# Substitutions in a minibinder against an ArsR family regulator

Our target is a bacterial DNA-binding transcriptional regulator of the ArsR family: MFASTRTYTGYVIPQHPERHQIRLENVLTALGNPLRLKIVRTLAAGGEQACGTILDGVSKSTLTRHWKVLRDSGIIWQRPYGRENLLSLRREDLDARFPGLLDALLTAADVEQTESSPDASERQVTPTSAEATA

Our starting design is a 73-residue minibinder: PSKEELKAWQKFKDSVTDAFYDVLAKGTLTREQGIELYDYFDKFIDLELETLTESDIKAIKKLVSLIEKYQNQ

Modelled complex:
């Protein structure tokens, strides 16, 4: 139970919904935002990543609110590691709950992106995370 | 609210968020302490200055006090 010294000092993780608790309407609502859709596309392409490397120019509290929405909907895992939060897609859970949905959404997002002009200011994929917040 | 007030509110949210992550990174929280801290923080991050209630303000004060307590733990 309790020791005189804490023998387990693992980082506390936020609550995530279990697979059976993931609801379609929450997933669709979470993805109905261009910033959150970009986060999901980035994680789909690159796997688990530190949250600060995903988006630049967005304050830490704003990023935290957006990945909280993704976490609470069941789309991502948030895994604290030291001062970082590592984010990854819950692909296996999403595919089990909604076969084909994630891939269809990613495909549609790719089509929409290729029809848009690239923004010259987005030449870097993601800058290193910083304390800089707006 | 004015643009200056909204800017100050955003700066406050960023400050609380940084402190929250610093506390978590220390790895000193019990599971129960972490659950409580996350519950207050998750409610806090969704708050908007224009719609704060008296209950919201009490919750914010509680969150800040927990962060300060756990920073010294």
């Amino acid at each position: 139970m309790f020791a005189s010294t804490r023998t387990y000092t693992g980082y506390v993780i936020p609550q995530h919904p279990e697979r059976h608790q993931i609801r379609l309407e929450n997933v669709l609502t979470a993805l109905g935002n261009p910033l959150r859709l970009k986060i999901v596309r980035t994680l789909a392409a690159g796997g688990e990543q530190a949250c600060g490397t995903i988006l630049d120019g967005v304050s830490k509290s704003t990023l935290t609110r957006h990945w909280k929405v993704l976490r609470d909907s069941g789309i991502i895992w948030q895994r604290p590691y030291g001062r970082e939060n590592l984010l990854s897609l819950r692909r296996e859970d999403l595919d089990a709950r909604f076969p084909g949905l994630l891939d269809a959404l990613l495909t549609a997002a790719d089509v929409e992106q290729t029809e848009s002009s690239p923004d010259a200011s987005e030449r870097q994929v993601t800058p290193t995370s910083a304390e800089a917040t707006a | 609210p004015s643009k200056e007030e909204l800017k100050a509110w955003q700066k406050f949210k960023d400050s609380v968020t940084d402190a929250f992550y610093d506390v978590l990174a220390k790895g000193t929280l019990t599971r129960e302490q972490g659950i409580e801290l996350y519950d207050y923080f998750d409610k806090f991050i969704d708050l908007e200055l224009e719609t704060l209630t008296e209950s919201d303000i009490k919750a914010i004060k509680k969150l800040v006090s927990l962060i300060e307590k756990y920073q010294n733990q």

Let's look at the site. The target offers a helical stretch carrying Lys60, Ser61, Thr64, Arg65, Lys68 and Arg71, so this is a positively charged surface interrupted by small hydroxyl groups. One neighbouring loop supplies Val12, Ile13 and Pro14, and another supplies Gly82 and Arg83.

The binder meets it with two helices. Helix 1 faces the target's Lys60, Ser61 and Arg83, while helix 2 runs past Thr64, Lys68 and the Val12 loop. Every structure and every verdict on binding here comes from computation, with no experiment behind it. Each mutant is made from the best design so far, the current lead, and compared with it.

## Y21E

We begin in helix 1, replacing Tyr21 with glutamate. The tyrosine rests against the target's Lys60 and hydrogen-bonds to its Thr64.

This mutant scores above the starting design and becomes the current lead. Glu21 gives up the Thr64 bond and forms a salt bridge with Lys60, which suggests that the lysine is better served by an opposite charge than by a ring.

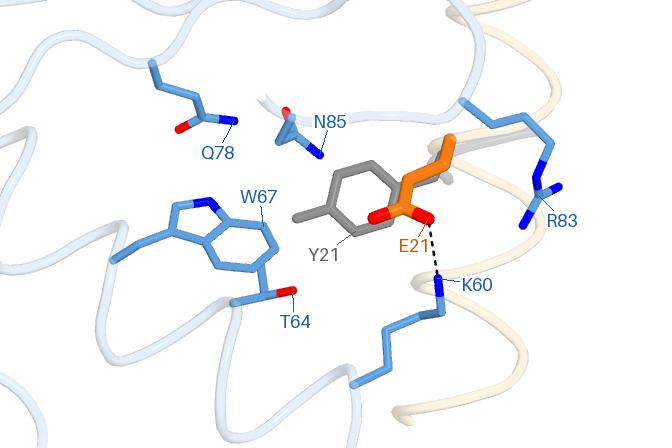
Y21E near target Lys60 and Thr64, with the old side chain in gray, the new one in orange and target residues in blue. Only one of the repeated predictions is pictured each time, with dashes for its possible hydrogen bonds; the text follows the consensus of the predictions, so the two can differ.

## K13R, F41I and D42P

Now three substitutions arrive together. Lys13 in helix 1 grazes target Ser61. In helix 2, Phe41 leans on target Thr64, and Asp42 lies against target Lys68 while pairing with Arg71.

The combination is predicted to be severely damaging. No reliable pose emerges, so we have no contacts to read. Proline is a plausible culprit, since it removes a charge and disrupts helices, but its effect isn't isolated.

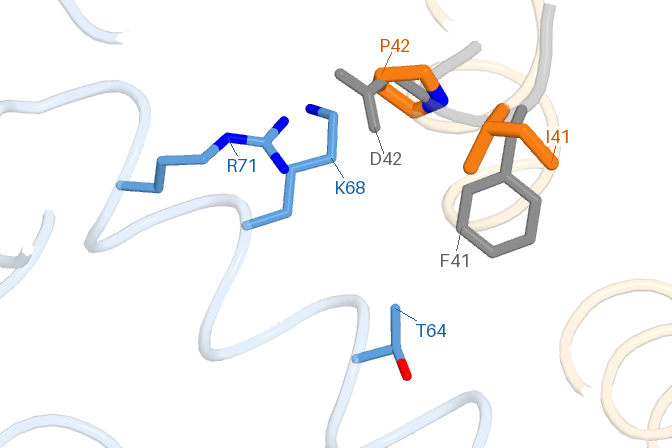
D42P and F41I laid onto the earlier pose, beside target Thr64, Lys68 and Arg71.

## T17V

Thr17, in helix 1, sits against the target's Lys60. Valine keeps its branched shape and trades the hydroxyl for a methyl group.

The mutant is superior by the score, and we carry it forward. Val17 contacts both Lys60 and Ser61, and a nonpolar group probably suits this spot beside the lysine's hydrocarbon stem.

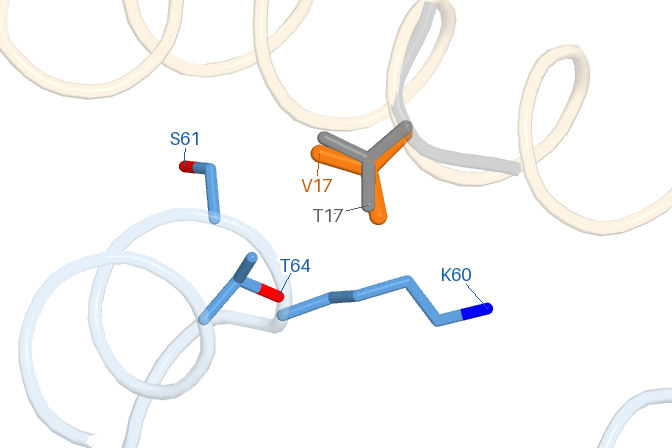
T17V with target Lys60, Ser61 and Thr64.

## D18S

Next door, Asp18 forms salt bridges with the target's Lys60 and Arg83. What happens with serine?

It scores below the current lead. Ser18 only brushes Lys60, and the lost charge pairing seems to outweigh some added packing between binder Asp46 and target Lys68.

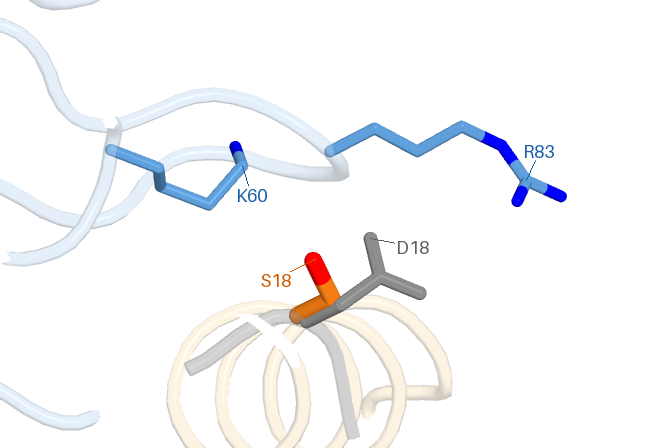
D18S with target Lys60 and Arg83.

## D42E

Here Asp42 grows by one methylene. Besides touching target Lys68 and pairing with Arg71, the aspartate sits close to a like charge, target Asp72.

Glutamate is inferior by the score. It keeps both favorable contacts and avoids Asp72, so its own contacts don't explain the result. Binder Tyr38 does lose touch with target Ile13, perhaps because the longer side chain disturbs the fit of helix 2.

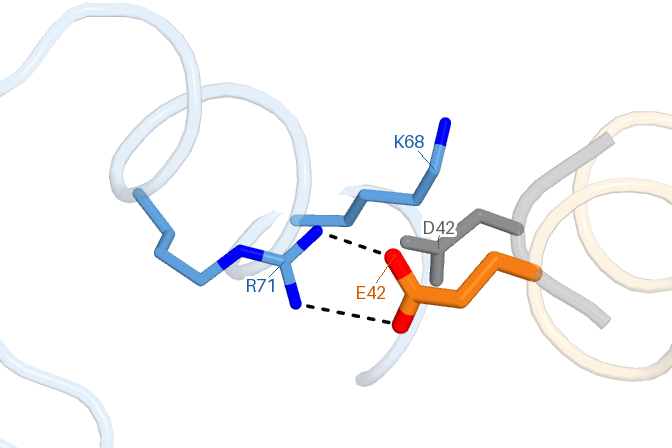
D42E with target Lys68 and Arg71.

## D22E, L29V and G34M

These substitutions span helix 1, the connecting loop and helix 2. Asp22 pairs with target Arg83, while Leu29 and Gly34 hardly reach target Val12.

The set is predicted to be tolerated, with no real change, and the current lead stays. Glu22 loses the salt bridge, Val29 makes no lasting contact, and binder Tyr38 leaves Val12. In return, Met34 meets target Ile13, and binder Arg31 engages target Tyr11 and Ile13. Gains and losses may simply cancel.

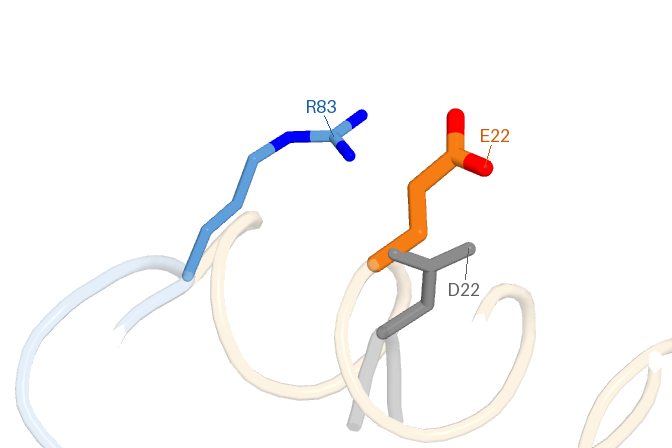
D22E with target Arg83.

## E21R, D42P and I45V

Glu21 pairs with target Lys60, and Asp42 with target Arg71. Ile45, in helix 2, nestles among the target's Ser61, Thr64, Arg65 and Lys68. They become arginine, proline and valine.

This mutant scores far below the current lead and cannot be placed with confidence. Charge reversal, a helix-breaking residue and a smaller hydrophobic group could each contribute.

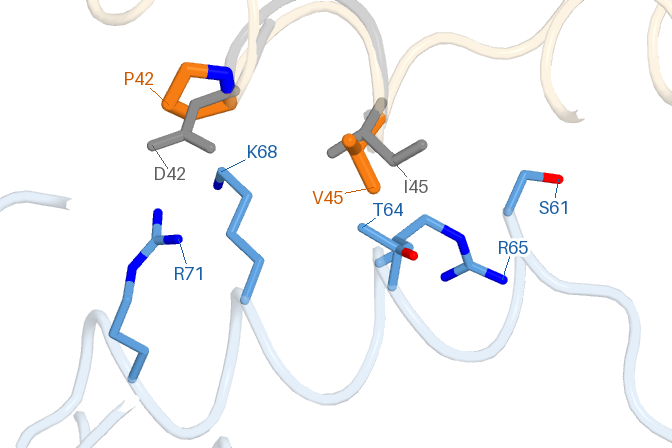
I45V and D42P laid onto the earlier pose, with target Ser61, Thr64, Arg65, Lys68 and Arg71.

## K13M

Lys13 makes only a glancing contact with target Ser61. Methionine offers similar length without the charge.

The mutant scores about level with the current lead and isn't kept. Met13 is just as peripheral, and although binder Asp42 no longer sits close to target Asp72, that brings no evident benefit.

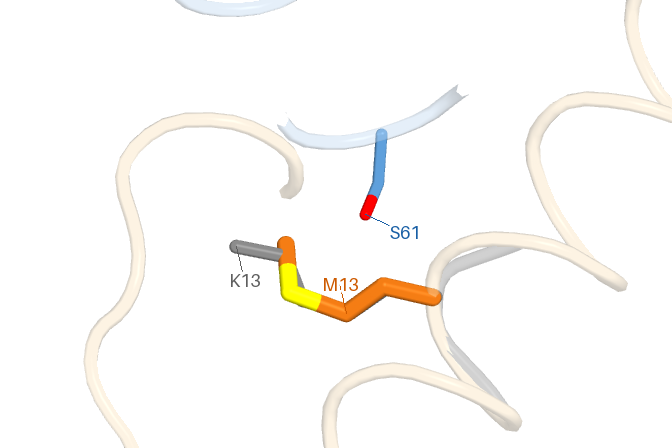
K13M with target Ser61.

## K13R

Take the same lysine at the edge of target Ser61, and substitute arginine.

This is predicted to be damaging. Arg13 packs against Ser61 but brings its charge near target Arg65. Binder Ile45, Leu47 and Glu48 gain polar contacts with Arg65, while Asp18 loses its bridge to target Arg83. The repulsion and the lost bridge may outweigh the gains.

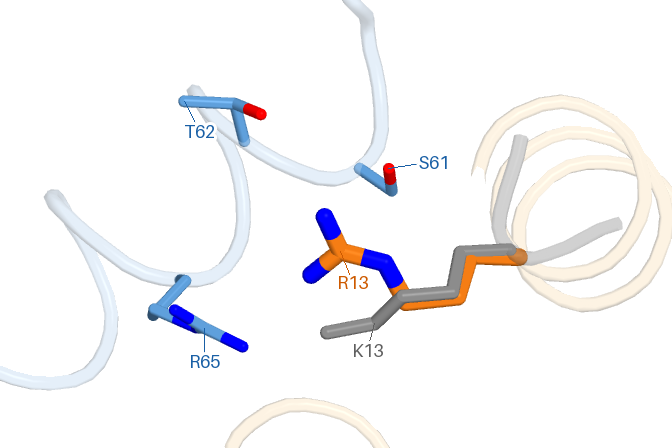
K13R with target Ser61, Thr62 and Arg65.

## D18G

We return to Asp18, the partner of target Lys60 and Arg83, and remove its side chain.

Glycine is inferior by the score. Both salt bridges give way to faint contacts. As with serine, the missing charge is the likely cause, and glycine may also loosen the helix.

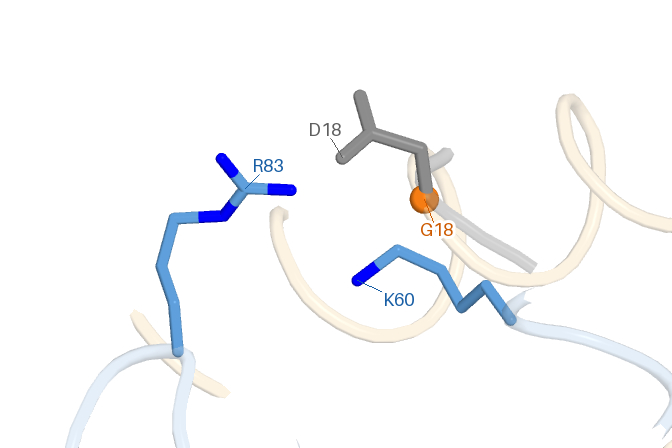
D18G with target Lys60 and Arg83.

## D14T, E21K and D22E

Three acidic positions in helix 1 change at once. Asp14 hydrogen-bonds to the backbone and side chain of target Ser61, while Glu21 and Asp22 pair with target Lys60 and Arg83, respectively.

The score falls far below that of the current lead, and the pose is uncertain. Lysine facing Lys60 looks unfavorable, and threonine may not reproduce the Ser61 bonds, but we can't separate these effects.

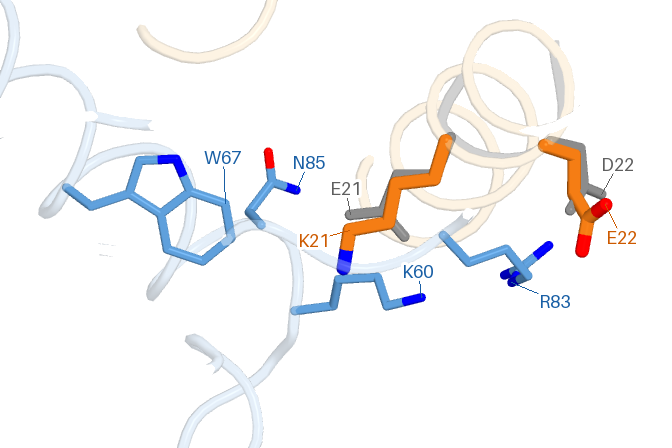
E21K and D22E laid onto the earlier pose, near target Lys60 and Arg83.

## K13Y, D18N and Y38V

Lys13 skims target Ser61, Asp18 bridges target Lys60 and Arg83, and Tyr38 in helix 2 covers the target's Val12, Ile13 and Pro14. In come tyrosine, asparagine and valine.

Together they are predicted to be heavily damaging, with no dependable pose to inspect. Plausibly, neutralizing position 18 and shrinking position 38 weaken two separate parts of the interface.

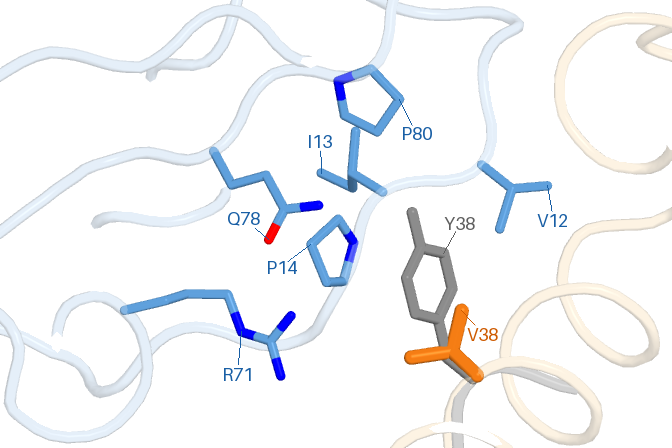
Y38V laid onto the earlier pose, near target Val12, Ile13 and Pro14.

## D42W

Now a large aromatic replaces Asp42, which touches target Lys68 and pairs with Arg71.

This mutant is far inferior by the score. Trp42 spreads over the target's Thr64, Trp67, Lys68 and Arg71, but the salt bridge is gone, the pose shifts, and binder Ile45 leaves target Ser61. Extra surface apparently cannot replace a compact negative charge.

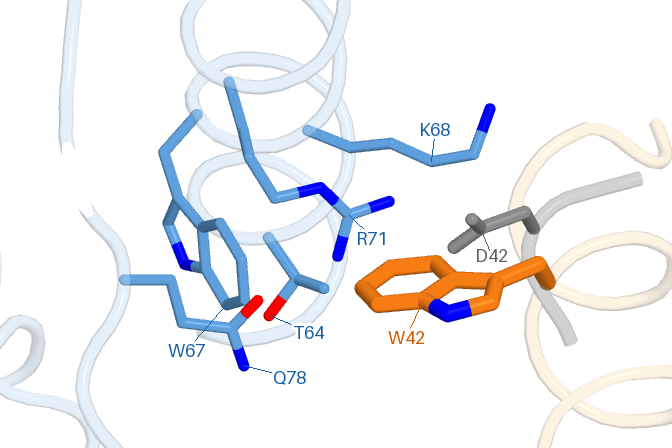
D42W with target Thr64, Trp67, Lys68 and Arg71.

## D46E

One turn along helix 2, Asp46 forms a salt bridge with target Lys68. It becomes glutamate.

The substitution is predicted to be tolerated, scoring about the same, so the current lead stands. Glu46 keeps the bridge and adds packing on Lys68. It also takes over from binder Asp42 as the acid near target Asp72, and binder Tyr38 loses target Ile13. This looks like an even trade.

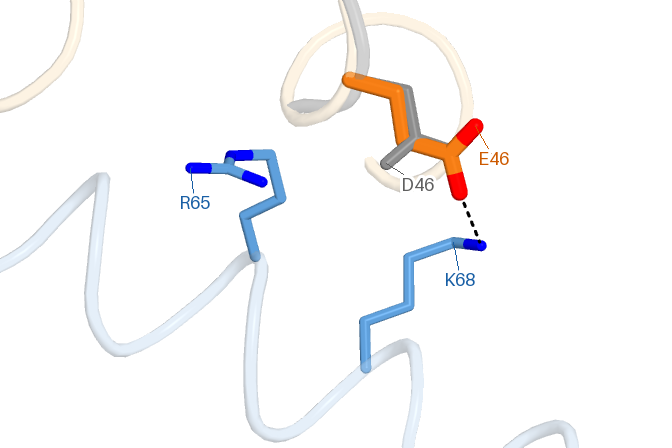
D46E with target Arg65 and Lys68.

## V17T, E21D and Y38W

Val17, against target Lys60 and Ser61, reverts to threonine. Glu21, paired with Lys60, shortens to aspartate. Tyr38, on the target's Val12, Ile13 and Pro14, becomes tryptophan.

The mutant scores below the current lead. Yet Thr17 adds target Thr64, Asp21 keeps the bridge, and Trp38 reaches target Pro80 and hydrogen-bonds to the Val12 backbone. These contacts don't explain the drop. Undoing T17V is a reasonable suspect, given that valine won on its own.

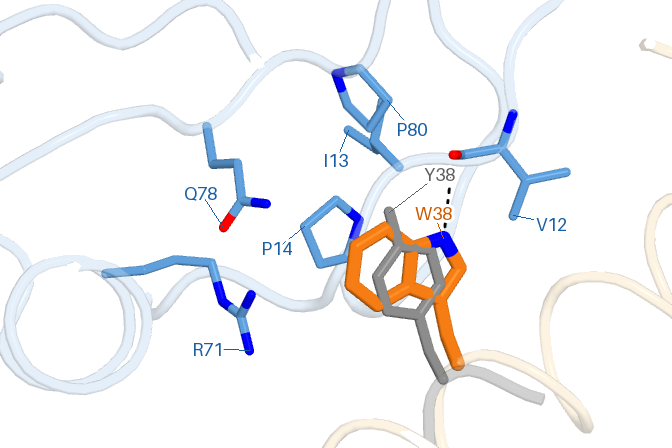
Y38W with target Val12, Ile13, Pro14 and Pro80.

## D42Q

Back at Asp42, beside target Lys68 and Arg71, the substitution is a neutral amide.

Glutamine is predicted to be strongly damaging. It still contacts Lys68, but a hydrogen bond replaces the salt bridge to Arg71. Since the similarly sized glutamate costs less, both charge and short length appear to matter.

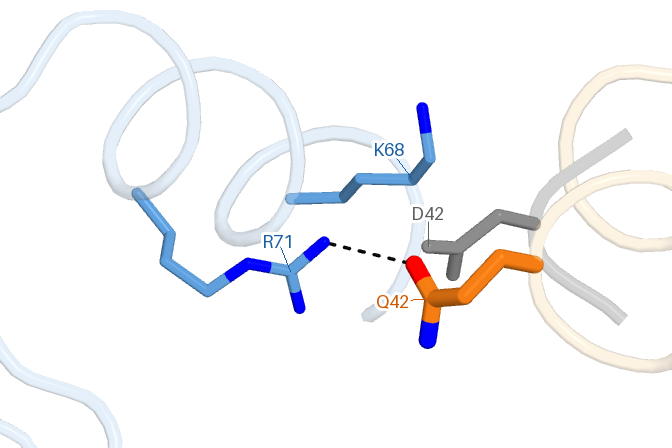
D42Q with target Lys68 and Arg71.

## F41Y

Phe41 rests on target Thr64, and tyrosine adds just a hydroxyl to its ring.

The result scores far below the current lead. Tyr41 still meets Thr64, while binder Ile45 loses target Ser61. Perhaps the longer side chain is hard to accommodate, though the contacts hardly account for so large an effect.

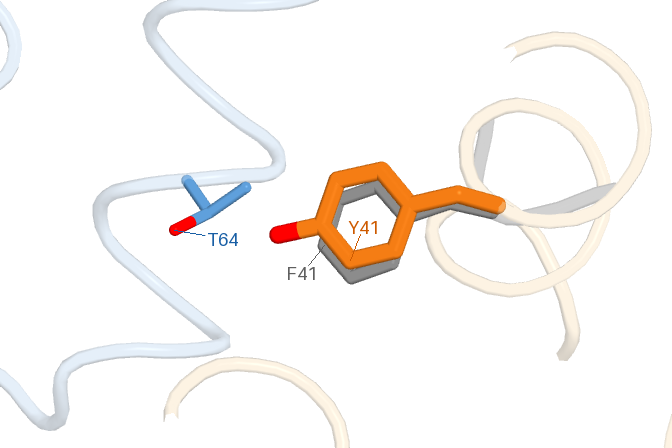
F41Y with target Thr64.

## D14W

Asp14 holds target Ser61 through hydrogen bonds to its backbone and hydroxyl. Here tryptophan takes its place.

By the score, this is greatly inferior, and no convincing pose is found. Tryptophan cannot accept hydrogen bonds as a carboxylate does, and its bulk probably crowds the site.

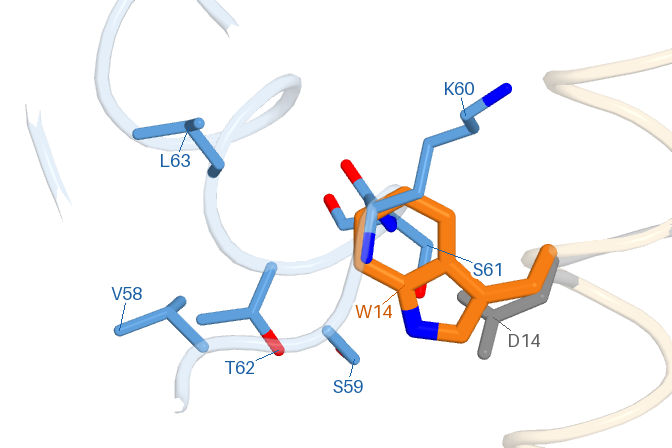
D14W laid onto the earlier pose, near target Ser59, Lys60, Ser61 and Thr62.

## K13M, Y38W and F41H

Lys13, just touching target Ser61, becomes methionine. Tyr38, on the target's Val12 loop, becomes tryptophan, and Phe41, on target Thr64, becomes histidine.

This combination is predicted to be advantageous and becomes the current lead. Trp38 again adds target Pro80 and the Val12 backbone bond, while Met13 and His41 touch the target only lightly. Elsewhere, binder Gln10 bonds to target Thr62, the Ile45 backbone bonds to target Arg65, and Asp46 packs against target Lys68. It's tempting to credit tryptophan, but no mutant tests it alone, and it also appears in a losing combination.

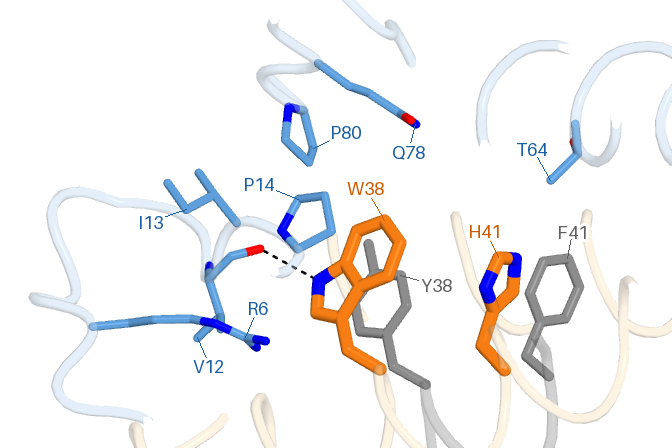
Y38W and F41H with target Val12, Ile13, Pro14, Thr64 and Pro80.

## The design with K13M, T17V, Y21E, Y38W and F41H

That mutant is the best overall, scoring far above the start with a confidently predicted interface: PSKEELKAWQKFMDSVVDAFEDVLAKGTLTREQGIELWDYHDKFIDLELETLTESDIKAIKKLVSLIEKYQNQ

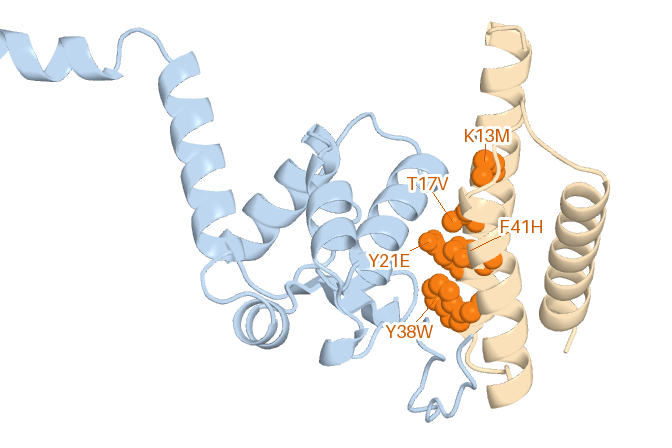
The final complex, with the target in pale blue, the binder in pale orange and side chains that differ from the start as orange spheres.

So what does this target want? The predictions favor well-placed acids on the binder: Asp14 at target Ser61, Glu21 at target Lys60, and specifically aspartate at position 42, facing target Arg71. Position 46 accepts either acid opposite target Lys68, and Asp22 pairs with target Arg83. Asp18 outscores serine and glycine, although it isn't among the final model's main contacts.

Between the charges, the favored design packs the binder's branched, nonpolar Val17 and Ile45 against the target helix. A large aromatic at position 38 covers the target's Val12 loop, with tryptophan favored in the company of Met13 and His41. Binder Gln10 and Ala25, never varied, complete the interface.

On the binder, the predictions argue against arginine at 13, tryptophan at 14, tyrosine at 41, and losing the charge at 18 or 42. Positive residues at 21 and proline at 42 also look best avoided, though we see them only in combinations.